Design review of a nanobody against a bacterial dioxygenase ferredoxin

A tryptophan near the N terminus marked the site, beside a proline and the strand that follows it. The target was the ferredoxin subunit of a bacterial 3-phenylpropionate/trans-cinnamate dioxygenase.

Target sequence: MNMLQWHQVCACDDVDEEDVVEFEHGGKLYAIYHTPSGFYASAGLCTHETARLTEGLVFGEVIECPMHMGRFHIPTGAAKGAPVCVNLVTHPVRIEDGKVFIGLADD

Starting nanobody: EVQLVESGGGLVQPGRSLTLSCAASGFTFSNVAMGWYRQAPGKQRELVAAIYNDAFEYADSVKGRFTISRDNAKNSIYLQMNSLRPEDTALYYCAIPKRPGIWFTRTDDNVYWGQGTQVTVSS

Predicted starting complex, target first:
């Protein structure tokens, strides 16, 4: 059964607009973004070369991977063209009491 | 334009079952949550069940009795409601967040809603 479990990542104020933080859970990395439209979460590694997305650049609703400048649309995870062609896995986020939570289907 | 069409509501006796359906059209988002809310007369609308990809969440009051499922080919979700109780009486709404990647919040202004389908559980 794939029941969502909610994990606290940080306070909303810990992530400035157009910035990203890393969250480690269960041996996996996740990226949590603060864009002009809100907070979002994805897998923490770029799909092209496994670079850490938290070392990349957030601008608007886009994350640019630090290696080879692959770009993804943050809200949907959509790859925005070469060199990346595989979308990021996205995870739902929830804001509660000024804190950011990521929803993961543990196990 | 996004459209959500709920069906399957009705009048049933306590302990019986119903299956609600929601057909969605007109949206282009991938990786979006879909869910069921309900609103009883004089009460606030509450999340009943939601699904995101292969993961789900239920309100405590319906766990073990209700099951959400999704058919991506038909762009539809379903709510199997077993062991219905009078307190399940409500107008049931299908809902989709207006943006991908966000979960359902306390406010209603970031979701698309259907017209709702009435479920009445009474002797």
């Amino acid at each position: 059964m794939n029941m969502l479990q909610w994990h606290q990542v940080c306070a909303c104020d810990d992530v400035d607009e157009e910035d990203v933080v890393e969250f480690e859970h269960g041996g996996k990395l996740y990226a949590i973004y603060h864009t002009p439209s809100g907070f979002y979460a994805s897998a923490g590694l770029c799909t092209h070369e496994t670079a850490r997305l938290t070392e990349g650049l957030v601008f608007g609703e886009v994350i640019e991977c630090p290696m080879h400048m692959g770009r993804f649309h943050i809200p949907t995870g959509a790859a925005k063209g070469a060199p990346v062609c595989v979308n990021l896995v996205t995870h739902p986020v929830r804001i509660e009491d000024g804190k950011v939570f990521i929803g993961l289907a543990d196990d | 334009e996004v459209q959500l069409v709920e069906s399957g509501g009705g009048l049933v006796q306590p302990g019986r079952s119903l299956t609600l359906s929601c057909a969605a059209s007109g949206f282009t988002f991938s990786n979006v949550a879909m869910g069921w809310y309900r609103q009883a007369p004089g009460k606030q609308r509450e999340l009943v069940a939601a699904i995101y990809n292969d993961a789900f969440e239920y309100a405590d009051s319906v766990k073990g009795r209700f099951t959400i499922s999704r058919d991506n080919a038909k762009n539809s979700i379903y709510l199997q409601m077993n062991s219905l109780r009078p307190e399940d009486t409500a107008l049931y709404y299908c809902a989709i967040p207006k943006r991908p990647g966000i979960w359902f919040t306390r406010t209603d202004d970031n979701v698309y809603w259907g017209q709702g389908t009435q479920v009445t559980v009474s002797s």

All structures and binding outcomes here were predicted, not measured. Numbering runs sequentially along each chain and follows no antibody scheme. Every change was made to the nanobody, starting from the best design so far, called the template.

The first variant combined Asn53 to Tyr and Glu57 to Ala in CDR2, and was predicted to be harmless, leaving the template as it was. Position 53 only grazed target Thr90 either way. Ala57 gave up a hydrogen bond to target Trp6 and a salt bridge to target Arg94, so these seemed dispensable, unless shifted CDR1 contacts compensated.

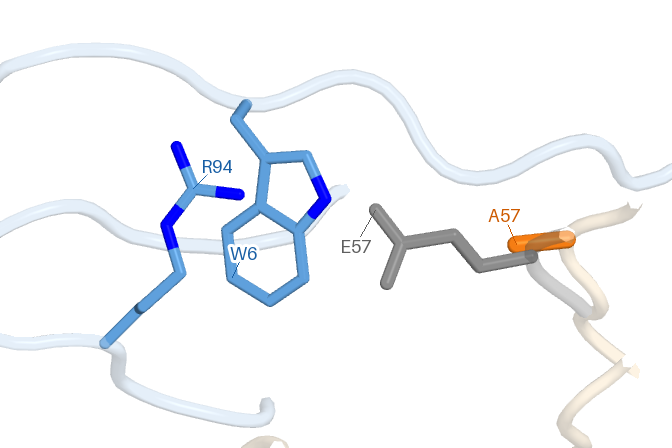
Glu57 to Ala beside target Trp6 and Arg94, with the old side chain gray, the new one orange and target residues blue. In every panel, a dashed line is a polar contact in that particular model; the discussion ignores those that don't recur across predictions.

In CDR3, Gly101 to Trp with Trp103 to Ile lowered computed binding. Both original residues made backbone hydrogen bonds with target Val93, and Trp103 lay against target Leu4, Trp6 and Pro92. The variant could not be placed reliably, and neither change could be blamed alone.

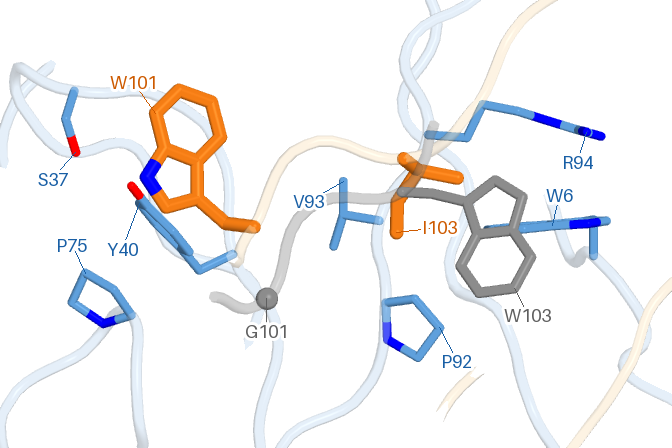
Gly101 to Trp and Trp103 to Ile near target Trp6, Tyr40, Pro92 and Val93.

Arg99 to Tyr, also in CDR3, was disfavored by the calculation. Arginine had rested on target Ser37 and hydrogen bonded to its backbone and side chain. No dependable pose emerged, but a rigid ring probably could not reproduce those bonds.

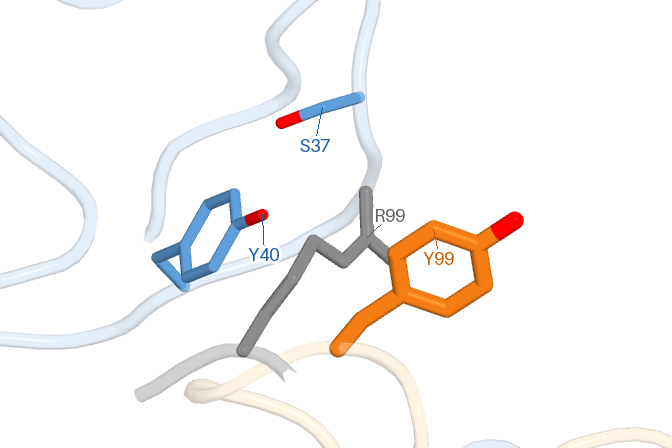
Arg99 to Tyr beside target Ser37 and Tyr40.

Pairing Arg99 to Ser with Gly101 to Ile sent computed binding far down. The pose was uncertain. Serine may have been too short to reach target Ser37, while branched isoleucine may have crowded the backbone pairing with target Val93.

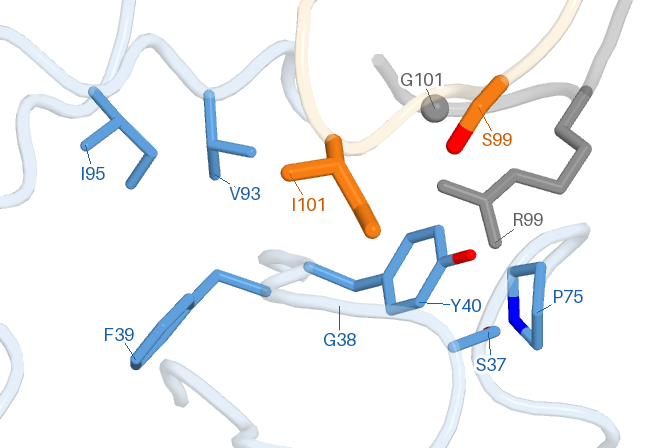
Arg99 to Ser and Gly101 to Ile, laid onto the template's pose, near target Ser37, Tyr40 and Val93.

Gly101 to Leu on its own was predicted to be harmful. Glycine, having no side chain, probably let the loop lie close enough to pair with target Val93, although the leucine model was too uncertain to confirm this.

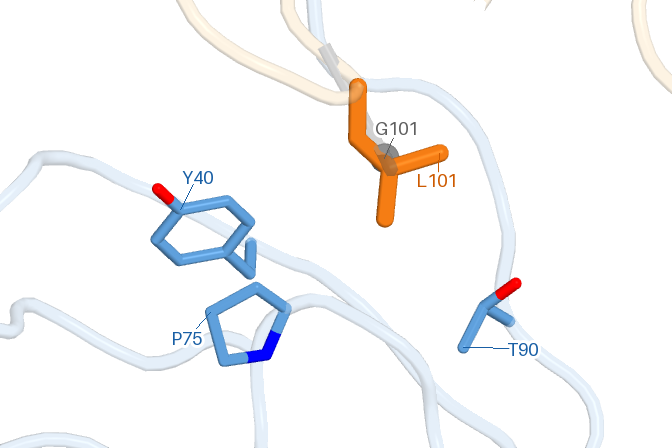
Gly101 to Leu among target Tyr40, Pro75 and Thr90.

Arg99 to Gln was predicted to be helpful and entered the template. Glutamine kept the hydrogen bond to the backbone of target Ser37 while losing arginine's other contacts with that residue. A smaller, neutral donor may have suited this loop, but the contacts alone did not explain the gain.

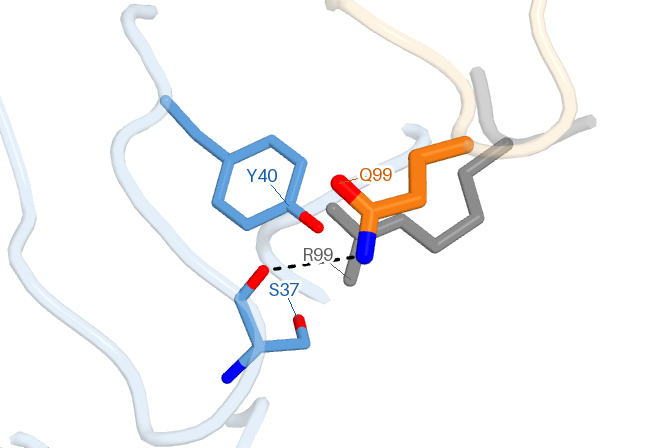
Arg99 to Gln beside target Ser37 and Tyr40.

With Glu57 to Val and Gln99 to Tyr, the nanobody was predicted to bind much more weakly. The changes removed the polar groups that had engaged target Trp6, Arg94 and Ser37, and no trustworthy pose remained. Tyrosine at 99 had already fared poorly alone, making it a likely contributor.

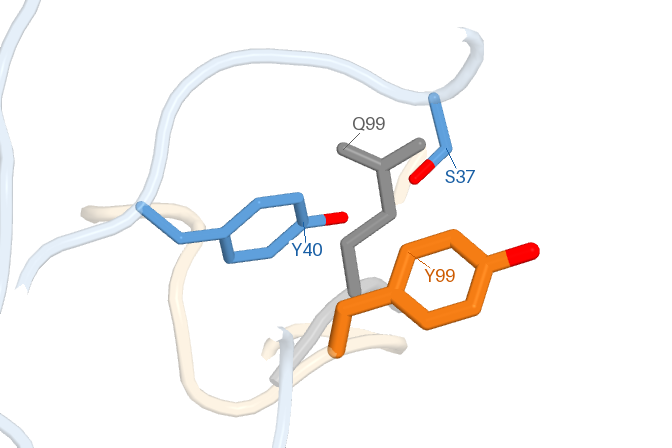
Gln99 to Tyr, laid onto the template's pose, beside target Ser37 and Tyr40.

Gly101 to Lys together with Trp103 to Glu was strongly disfavored by the calculation. Trp103 had covered target Leu4, Trp6, Pro92 and Arg94. The variant's placement was unresolved, but burying two charges against a largely nonpolar surface would probably be costly.

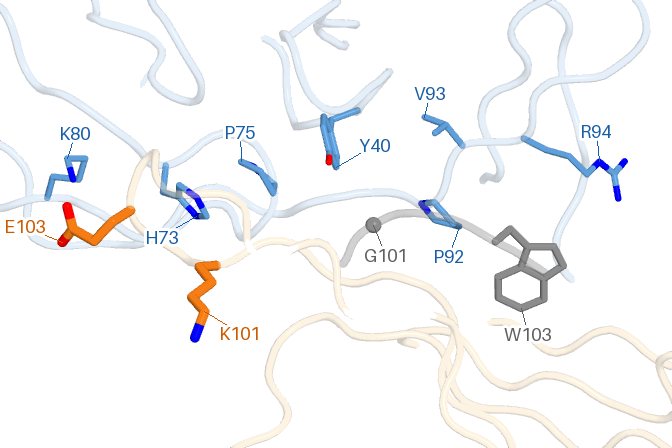
Gly101 to Lys and Trp103 to Glu, laid onto the template's pose, near target Tyr40, Pro92 and Arg94.

Tyr52 to Leu and Asp54 to Asn, both in CDR2, reduced computed binding. Tyr52 had spanned target Thr90, His91 and Pro92 and hydrogen bonded to the threonine, whereas Asp54 used only its backbone to reach target Asn2. Loss of the ring seemed the likelier cause, though there was no reliable pose to check.

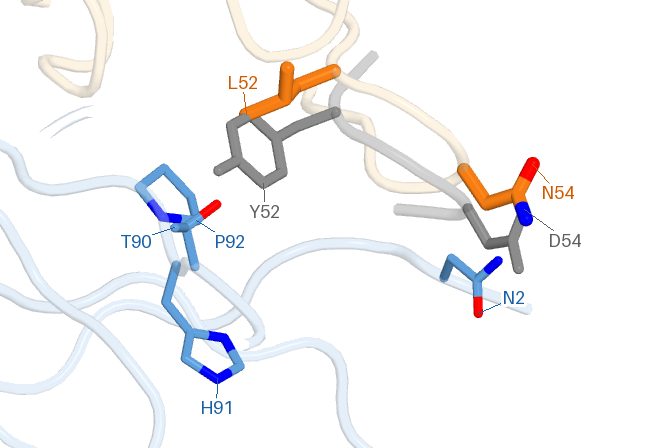
Tyr52 to Leu and Asp54 to Asn with target Asn2, Thr90, His91 and Pro92.

Ala55 to Gly left computed binding about level and was not kept. Alanine's packing against target Leu4 dwindled to a light touch, perhaps offset by new contacts from binder Asn53 to target Thr90 and binder Phe56 to target Met1.

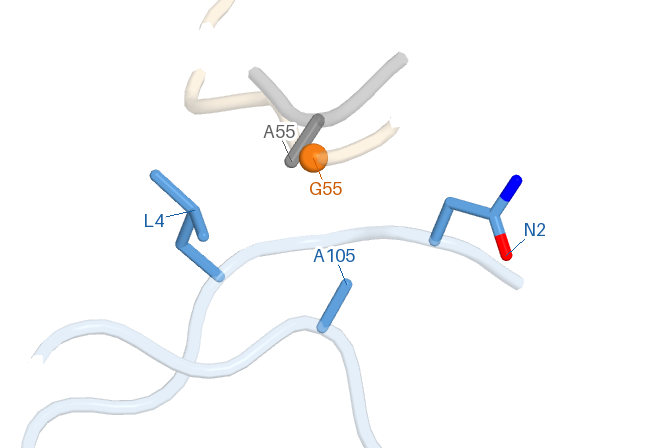
Ala55 to Gly near target Asn2, Leu4 and Ala105.

A variant carrying Asn31 to Ser in CDR1 and Ala55 to Asn was predicted to bind more weakly. Serine still bonded to the backbone of target Thr76 but lost the hydrogen bond and packing with target Thr90. Asn55 still met target Leu4, which pointed tentatively to the shorter side chain at 31.

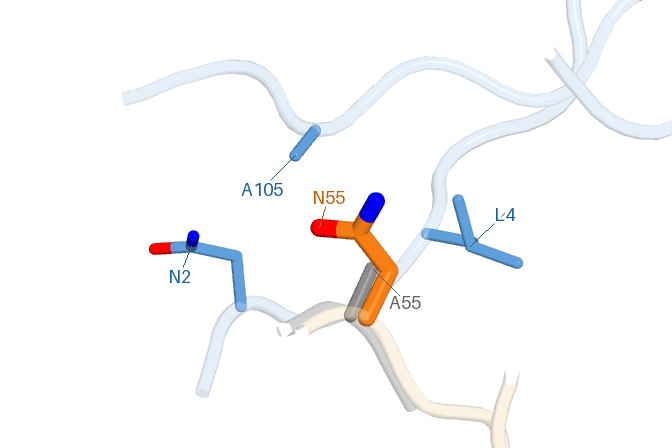
Ala55 to Asn near target Asn2, Leu4 and Ala105.

Glu57 to Asp with Ile102 to Tyr raised computed binding greatly, and both joined the template. In CDR3, isoleucine had leaned only on target Tyr40, whereas tyrosine contacted target Phe39, Tyr40 and Val93 and hydrogen bonded to the Phe39 backbone. The shorter Asp57 lost the bonds to target Trp6 and Arg94 and merely brushed target Met3. The broad ring with its polar tip was the plausible source of the gain, but was never tested alone.

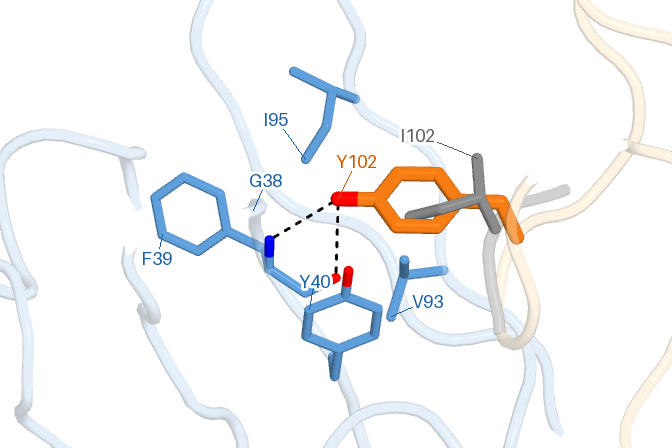
Ile102 to Tyr with target Phe39, Tyr40, Val93 and Ile95.

Tyr52 to Arg plus Asn53 to Ser was predicted to be very harmful. Arginine hydrogen bonded to target Thr90 but kept only target His91 of the ring's packing partners. Serine lost the template's bond to the target Thr90 backbone. Polar contacts may have been a poor substitute for a flat aromatic face.

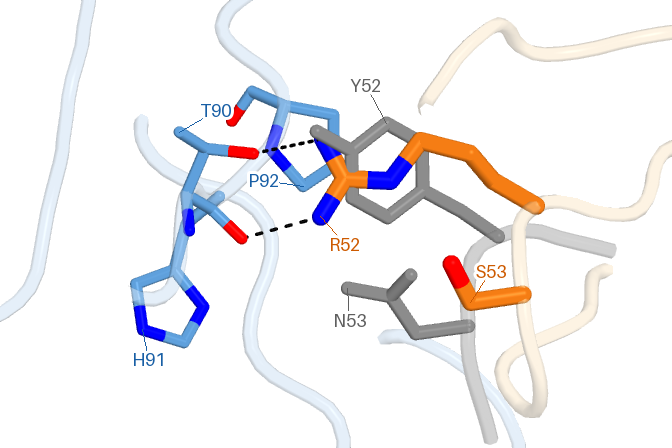
Tyr52 to Arg and Asn53 to Ser beside target Thr90, His91 and Pro92.

When Gly101 to Trp was tried alone, computed binding fell steeply. No pose could be trusted, consistent with a bulky side chain having too little room where the backbone paired with target Val93.

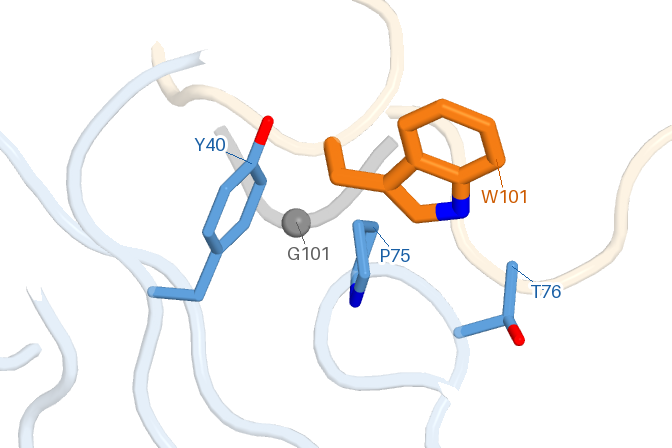
Gly101 to Trp near target Tyr40, Pro75 and Thr76.

Ser30 to Asp with Tyr52 to Phe was predicted to bind more tightly and became the template. Position 30, in CDR1, had no lasting target contact before or after. Phenylalanine kept the packing on target Thr90, His91 and Pro92 without the hydroxyl's hydrogen bond, suggesting that the ring was what mattered. Binder Asn31 gained a bond to the target Thr90 backbone, and binder Pro100 regained contact with target Pro75. Neither change could be credited separately.

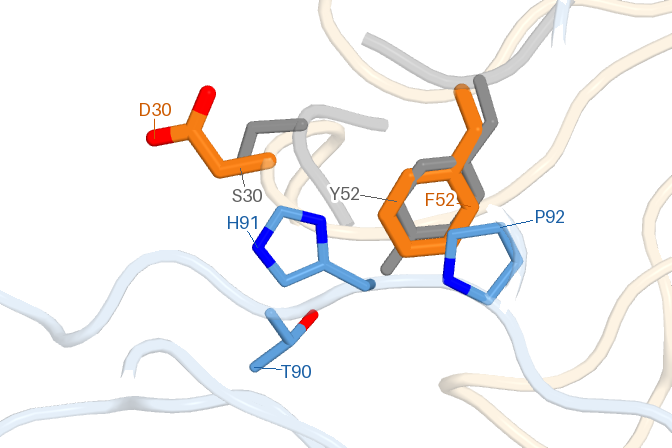
Ser30 to Asp and Tyr52 to Phe, with target Thr90, His91 and Pro92.

Pro100 to Arg in CDR3 was disfavored by the calculation. Arginine still lay against target Pro75 and Thr76, but binder Asn31 lost bonds to the backbone of target Leu88 and Thr90, and binder Phe52 lost its packing on that threonine. Proline's rigidity may have helped keep the neighboring loops seated.

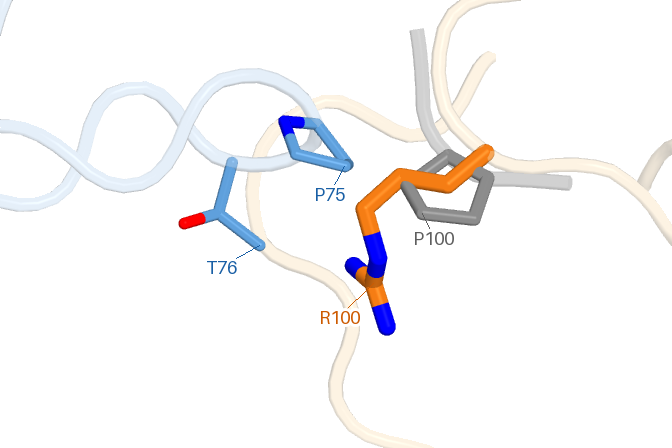
Pro100 to Arg beside target Pro75 and Thr76.

After Phe52 to Trp and Gly101 to Met, computed binding went far down. Tryptophan retained the ring's contacts, and methionine kept the pairing with target Val93 while reaching target Tyr40, Ala41, Pro75 and Thr90. However, binder Asn31 lost bonds to the backbone of target Leu88 and Thr90, and binder Ile51 left target Met1. The added bulk may have strained the fit, though the contacts did not fully explain so large a drop.

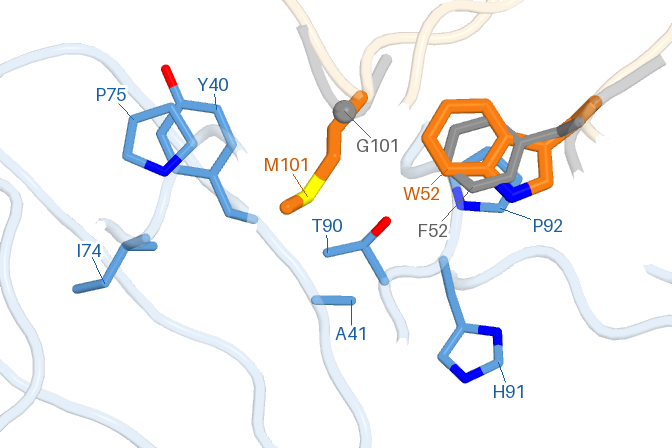
Phe52 to Trp and Gly101 to Met among target Tyr40, Pro75, Thr90 and Pro92.

The best design overall carried Ser30 to Asp, Tyr52 to Phe, Glu57 to Asp, Arg99 to Gln and Ile102 to Tyr. It was predicted to bind far more tightly than the starting nanobody, with a confidently modelled interface.

Final nanobody: EVQLVESGGGLVQPGRSLTLSCAASGFTFDNVAMGWYRQAPGKQRELVAAIFNDAFDYADSVKGRFTISRDNAKNSIYLQMNSLRPEDTALYYCAIPKQPGYWFTRTDDNVYWGQGTQVTVSS

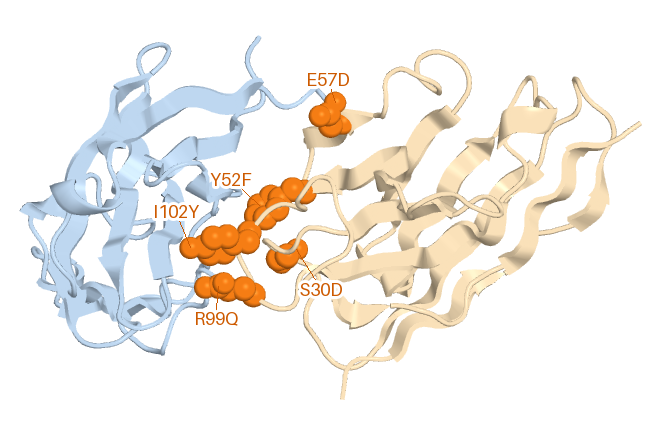
The final complex, with the target pale blue, the binder pale orange and side chains that differ from the start as orange spheres.

The predictions favored a binder whose backbone paired with the target in two places: Gly101 and Trp103 with target Val93, and Asp54 and Phe56 with the target's N terminus. Around these they favored aromatic side chains, with Tyr102 against target Phe39 and Tyr40, Trp103 against target Leu4, Trp6 and Pro92, and Phe52 across target Thr90 to Pro92. Neutral amides suited the loops, Asn31 reaching target Thr76, Leu88 and Thr90, and Gln99 reaching target Ser37 and Tyr40, while Pro100 sat on target Pro75 and Thr76. The salt bridge to target Arg94 appeared optional. The calculation disfavored tyrosine at binder position 99, arginine at 100 and every variant that replaced Gly101. It also disfavored replacing Trp103 or putting leucine, arginine or tryptophan at 52, although those were tried only alongside other changes.